Q: The target is a DUF1905 domain-containing protein: MDLEFSGEIVWWRGPAPYHFVRVPDGESAQIEAVKHLVTYGWGVIPVTAVVGDTEFTTSLFPKDGAFLVPLKDGVRQAESLELGEVVSIRLILDV

The starting nanobody, numbered sequentially along its chain: QVQLVESGGGLVQAGGSLRLSCAASGSISNLNIMGWYRQAPGKQRELVATIIEEGITLYADSVKGRFTISRDNAKNTVYLQMNSLKPEDTAVYYCRHLLYRGGRFVDYWGQGTQVTVSS

The predicted pose of the binder on its target:
């Protein structure tokens, strides 16, 4: 499964403070429909993500019926991303 | 080949504490998810706690506020600090690691460690 969307970079304190992009409701519903194939009961979803020219691995974190994409410090530095910017993200789920 | 070795299980009285450790051996790169599962006799295996590479954690509702998952990336080790233990926490506890290898995620399980909480 290959999804592409845009979202604002936000900071959230959650279980630990981190930078995220929220997956829009439509794409979140598509992920929800297949999550049991890719989580094996983890509670999070391992993915490959692409932002600009940077490909990285991370895990989708569920929140309020949707998913959050964590943005690692290295990715944010490599792509010069700042809090509040809108970025395009491609997610690749191995289904 | 990755091997997972759990330790720290045992017998403890209700209200007590235990600290589980799970050390991973082998060449480990792109380690994304570490976690703990448990299985009580006659029950399905259930997720207890998850920690992702970024340090973000998720807990089962039954253990939230009592258990703490942590990781030491230099030692390739995940820990579970279990406080305020209850008899219903009695189970075999399994560590689990998910690695990104060869363009896909690969799953590894430990052999399990018994935790028994007496009333």

All structures and binding outcomes here are computed predictions, not measurements.

The first trial is L58A, in the binder's CDR2. What does it do?

A: L58 rests against the target's G43 and F61. With alanine there, the predicted effect is negative, and no reliable pose emerges. Alanine is probably too short to cover the F61 ring as leucine does. The starting design remains the current lead.

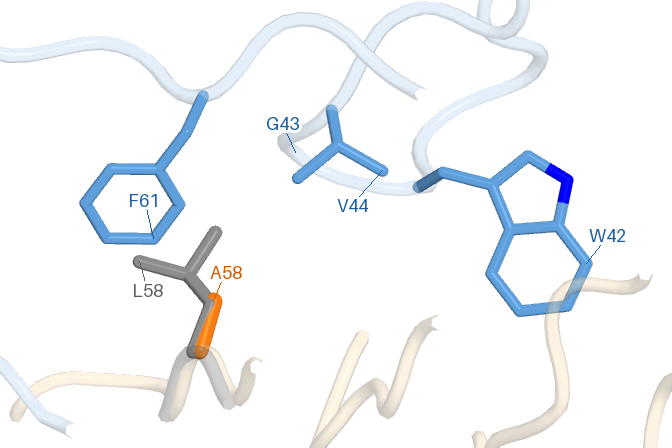
L58A is overlaid on the earlier pose near target W42, G43, V44 and F61, with the old side chain gray, the new one orange and target residues blue. Here and below, any dashes link polar atoms that lie close in one sampled model; the text follows the consensus of the predictions, so the two can differ.

Q: What about F105Y, in CDR3?

A: The binder's F105 lies against target strand residues P46, V47 and T57. The variant is expected to be a weaker binder and is set aside. Its placement is uncertain, so contacts cannot explain the result, though the added hydroxyl may lack a partner in this design.

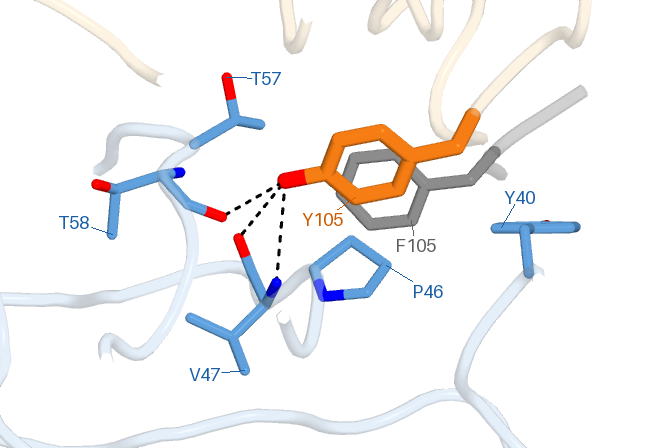
F105Y is shown with target Y40, P46, V47, T57 and T58.

Q: The next trial combines I33M in CDR1 with L58Y. How does the pair fare?

A: The binder's I33 touches target W42, V44 and P46, while L58 meets G43 and F61. Together the changes are computed to be unfavorable, and neither is kept. The complex has no dependable arrangement. Two nonpolar contact points change shape at once, so this trial cannot assign the loss to either.

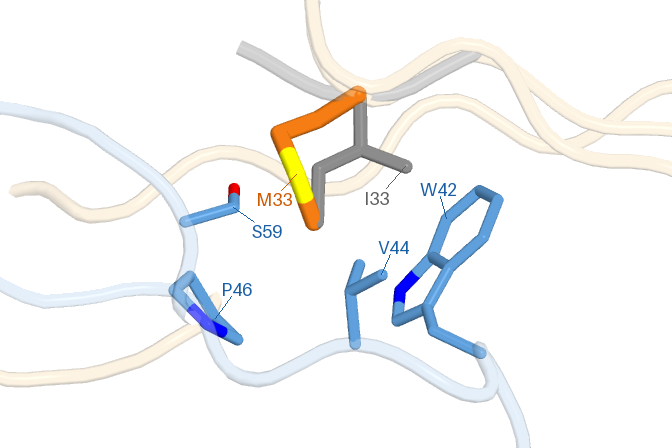
I33M is placed on the earlier pose beside target W42, V44, P46 and S59.

Q: And L58Y alone?

A: This again replaces the leucine on target G43 and F61. Predicted binding is about unchanged, and the current lead stays. However, the nanobody docks differently, with Y58 against target W11 and P17, so this is no evidence that tyrosine fits the original site. It does suggest that I33M contributes to the pair's loss, alone or in combination.

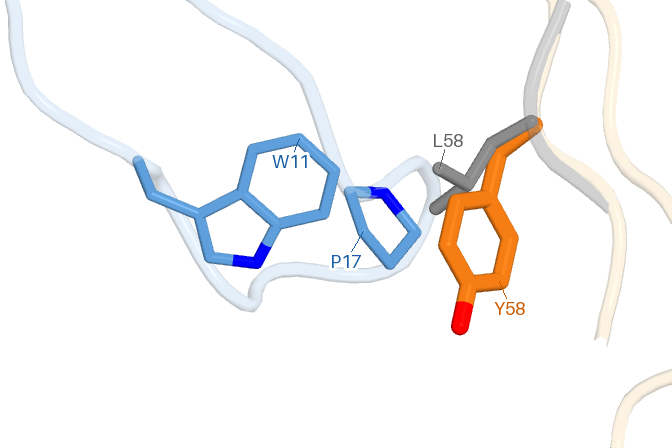
L58Y is shown near target W11 and P17, with the old binder laid onto the new pose.

Q: What happens with L58Q?

A: Glutamine takes the leucine's place at target G43 and F61, and the variant is predicted to bind more weakly. It is dropped, with no trustworthy pose to inspect. A polar amide is plausibly a poor substitute for hydrocarbon against a phenyl ring.

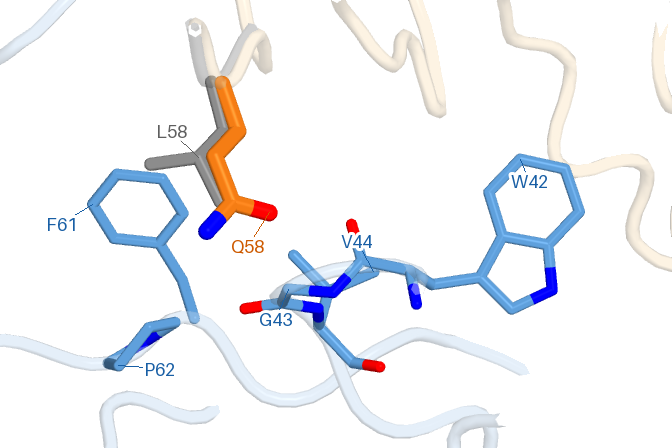
L58Q is superimposed on the earlier pose among target W42, G43, V44, F61 and P62.

Q: How does L58W compare?

A: It puts the largest aromatic side chain where leucine meets target G43 and F61. The predicted effect is negative, the docking is unresolved, and leucine stays. Since smaller, polar and aromatic replacements all fail to reproduce the original pose reliably, this spot seems to need leucine's size and shape as well as its hydrophobicity.

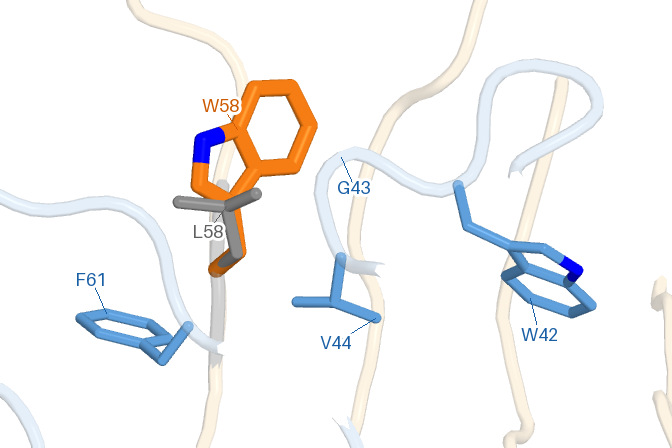
L58W is set on the earlier pose next to target W42, G43, V44 and F61.

Q: What does R104N do in CDR3?

A: The binder's R104 only grazes target D94. The change is computed to be unfavorable and is not carried forward. No clear pose results, and so faint a contact explains little. Arginine might offer longer-range attraction to the aspartate, or help shape its own loop.

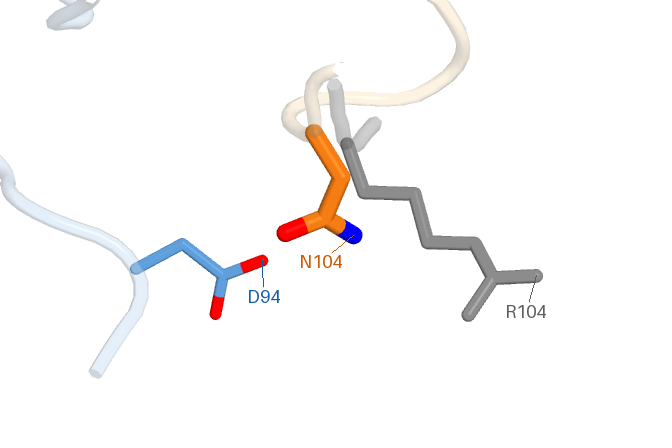
R104N is overlaid on the earlier pose near target D94.

Q: And L98W, also in CDR3?

A: The binder's L98 sits against target W42 and P46. The tryptophan variant is expected to be a weaker binder, so the current lead holds. The prediction settles on no firm arrangement; a rigid double ring may be too bulky between those cyclic side chains.

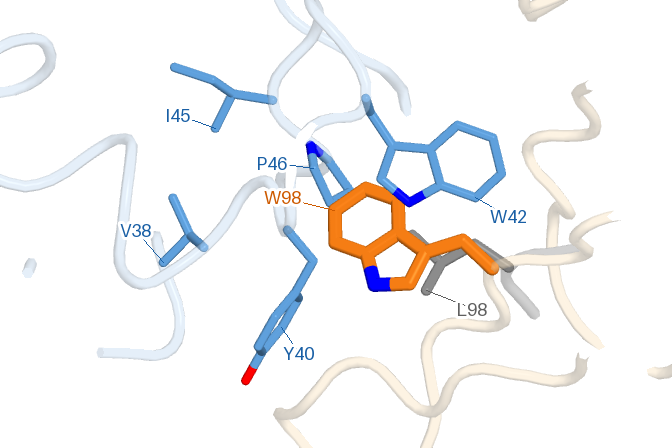
L98W is placed on the earlier pose with target V38, Y40, W42, I45 and P46.

Q: What about L98Y?

A: The same leucine contact with target W42 and P46 is at stake. This variant is predicted to bind more weakly and is discarded, again without a convincing pose. Both aromatic substitutions point to a space better suited to a compact aliphatic side chain.

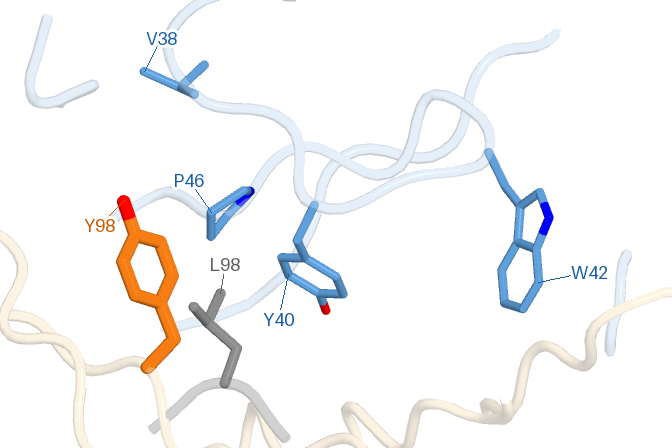
L98Y is shown beside target V38, Y40, W42 and P46.

Q: The next trial is I52T, in CDR2. What comes of it?

A: The binder's I52 presses against target V44 and S59. The predicted effect is positive, and the variant becomes the current lead. T52 only brushes those residues, and the binder's I56 loses contact with target P15 and Y18. Lost contacts do not explain a gain, but threonine keeps isoleucine's branching while being smaller and more polar, which might ease crowding beside the serine.

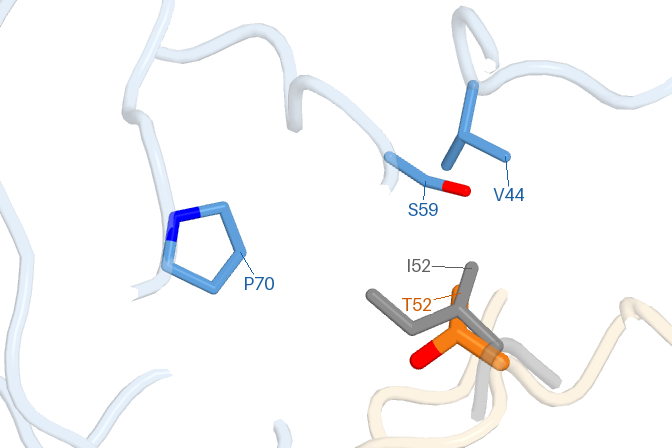
I52T is shown with target V44, S59 and P70.

Q: What happens when N32M in CDR1 and I56L in CDR2 are added together?

A: The binder's N32 has no consistent target contact, while I56 lies against target F20, F61 and P70. The variant is expected to be a much stronger binder, and both changes join I52T in the current lead.

M32 reaches target P46, T57 and T58, and L56 keeps F20 and F61 but leaves P70. Elsewhere, binder L58 gains target P62, while binder L47 and R96 lose their packing on target W42 and Y40, respectively. Methionine's flexible, nonpolar chain may cover more of the strand surface, and leucine may sit better against the phenylalanines. Neither change is isolated, so the credit belongs to the pair.

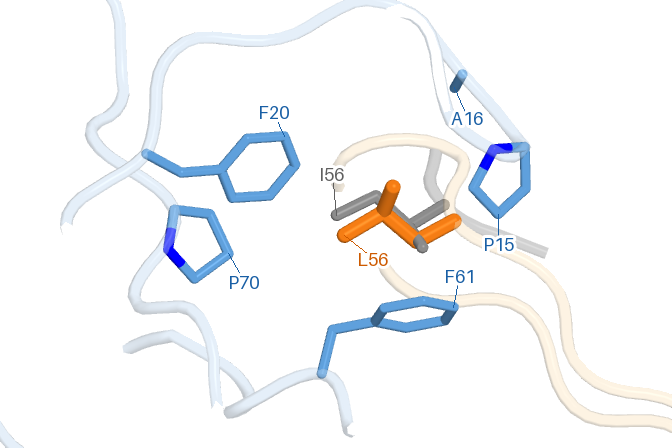
I56L is shown among target P15, A16, F20, F61 and P70.

Q: How about T57V in CDR2 together with Y100R in CDR3?

A: The binder's T57 makes only glancing contact with target P15 and F61, and its Y100 rests on the target's own T57. The combination is computed to be unfavorable, and both changes are left behind.

V57 remains marginal. R100 still touches target T57 and adds a hydrogen bond to T48, while binder E53 loses its packing against target K72. The new bond may not repay the loss of an aromatic face or the disturbance elsewhere, but either change could be responsible.

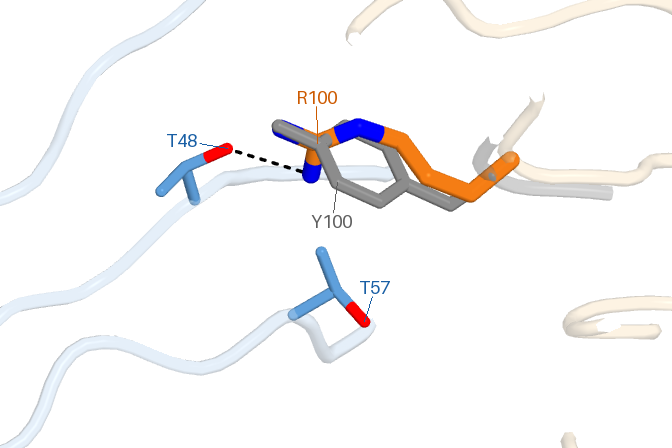
Y100R is shown next to target T48 and T57.

Q: What does F105Y do in the current lead?

A: Here the binder's F105 contacts target P46 and V47. The predicted effect is neutral, so phenylalanine stays. Y105 hydrogen-bonds to the backbone of target P46 and V47 and lies against P46 and D94. Those bonds may just offset the cost of taking a hydroxyl out of water. The same change is unfavorable in the starting design, so its effect appears to depend on the surrounding interface.

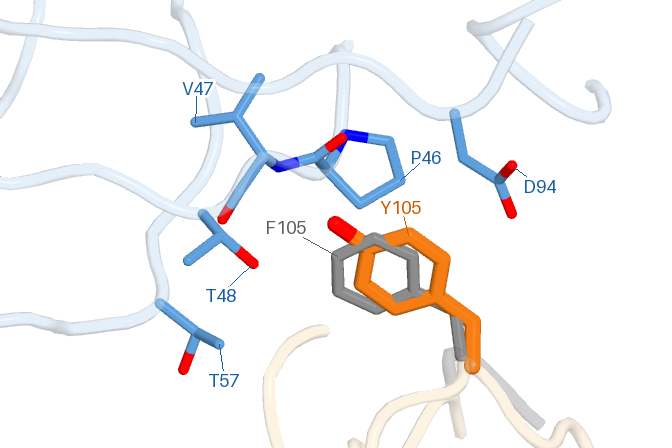
F105Y is shown with target P46, V47, T48, T57 and D94.

Q: And L56N, in CDR2?

A: The binder's L56 nestles against target F20 and F61. With asparagine, the design is predicted to bind far more weakly and cannot be placed with confidence. Leucine is retained. The two side chains are similar in size, so polarity is the likely problem: phenyl rings offer an amide little to replace its hydrogen bonds with water. Both isoleucine and leucine supply a nonpolar surface here.

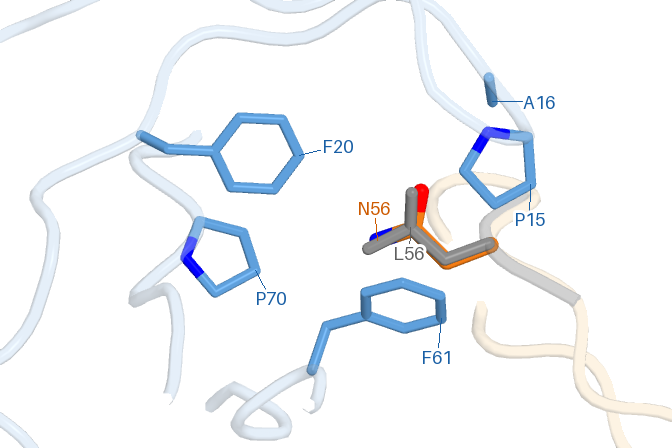
L56N is overlaid on the earlier pose near target P15, A16, F20, F61 and P70.

Q: What is the effect of Y100F in CDR3?

A: The binder's Y100 leans on target T57. Removing its hydroxyl leaves computed binding essentially level, and the current lead keeps tyrosine. F100 makes the same contact, which suggests that the ring provides the packing and the hydroxyl adds little.

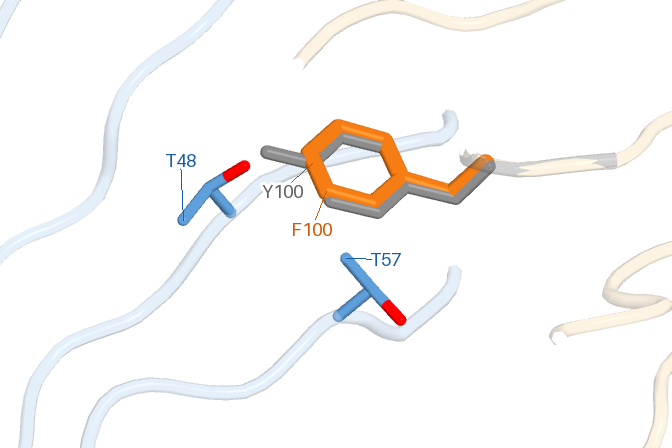
Y100F is shown beside target T48 and T57.

Q: How does E54F fare in CDR2?

A: The binder's E54 lies against target Y18 and P70 and hydrogen-bonds to T58. The predicted effect is negative, so glutamate stays. F54 touches target Y18, P70 and K72 but cannot make that hydrogen bond. Binder M32 also loses target P46, and binder E53 loses packing on K72. Glutamate probably suits this mixed surface because its carbon chain can pack while its carboxylate accepts a hydrogen bond.

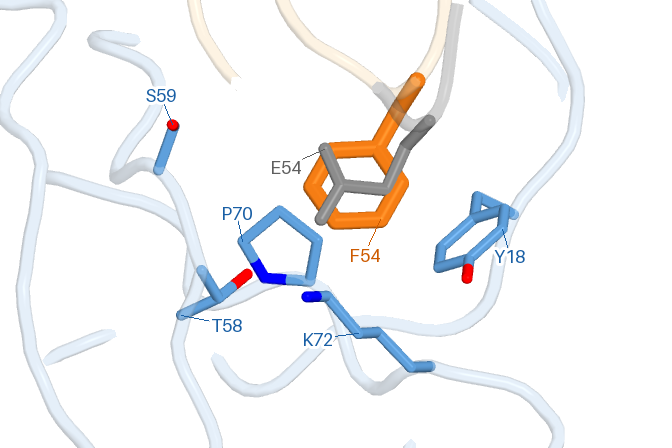
E54F is shown with target Y18, T58, S59, P70 and K72.

Q: What about G35N, in CDR1?

A: The binder's G35 has just a faint contact with target W42. The change is computed to be favorable and enters the current lead. N35 hydrogen-bonds to the backbone of target Y40.

Nearby contacts rearrange. Binder I33 leaves target W42 and gains Y40 and S59, and binder L47 gains G41. Binder Y37 and T50 lose their hydrogen bonds to the backbone of target G41 and W42, respectively. Asparagine may give this target loop a better anchor than glycine can, although the gain could also come from the repacking.

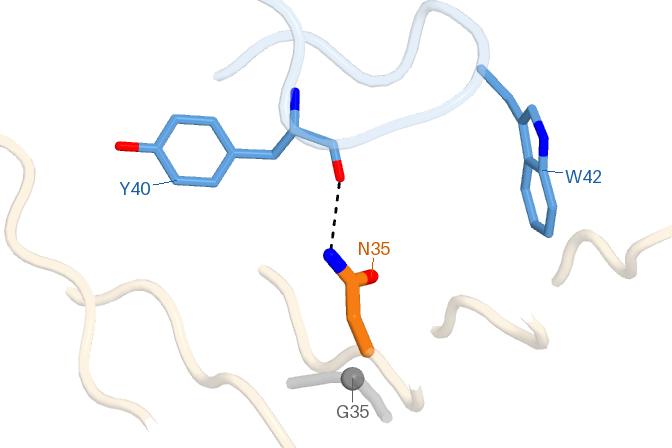
G35N is shown near target Y40 and W42.

Q: Which design is best overall?

A: The one carrying N32M, G35N, I52T and I56L. It has a confidently modelled interface and is expected to be a much stronger binder than the starting nanobody.

Its sequence is: QVQLVESGGGLVQAGGSLRLSCAASGSISNLMIMNWYRQAPGKQRELVATITEEGLTLYADSVKGRFTISRDNAKNTVYLQMNSLKPEDTAVYYCRHLLYRGGRFVDYWGQGTQVTVSS

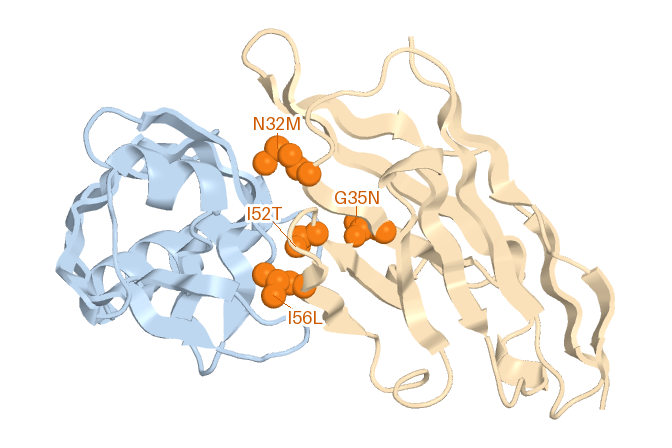
The whole final complex is shown with the target pale blue, the binder pale orange and side chains that differ from the start as orange spheres.

Q: What does this target want from a binder?

A: The predictions favor aliphatic side chains against its aromatic and proline-rich surfaces. Binder L56 covers target A16, F20 and F61; L58 meets W42, F61 and P62; and L98 meets Y40 and P46. In CDR1, binder I33 spans target Y40, V44, P46 and S59, while M32, favored together with L56, reaches P46, T57 and T58. Aromatic rings suit binder positions 100, against target T57, and 105, against P46 and V47, with no predicted benefit from a hydroxyl on either.

Polar groups are favored where they have partners: binder N35 at the target's Y40 backbone, E54 at T58, and E53 in a salt bridge with K72. At binder position 52, threonine is preferred to isoleucine.

The predictions argue against a polar amide at binder position 56 or 58, alanine or tryptophan at 58, large rings at 54 or 98, and asparagine for R104. They also caution against judging a change by added hydrogen bonds alone, since the fit of the whole interface seems to matter more.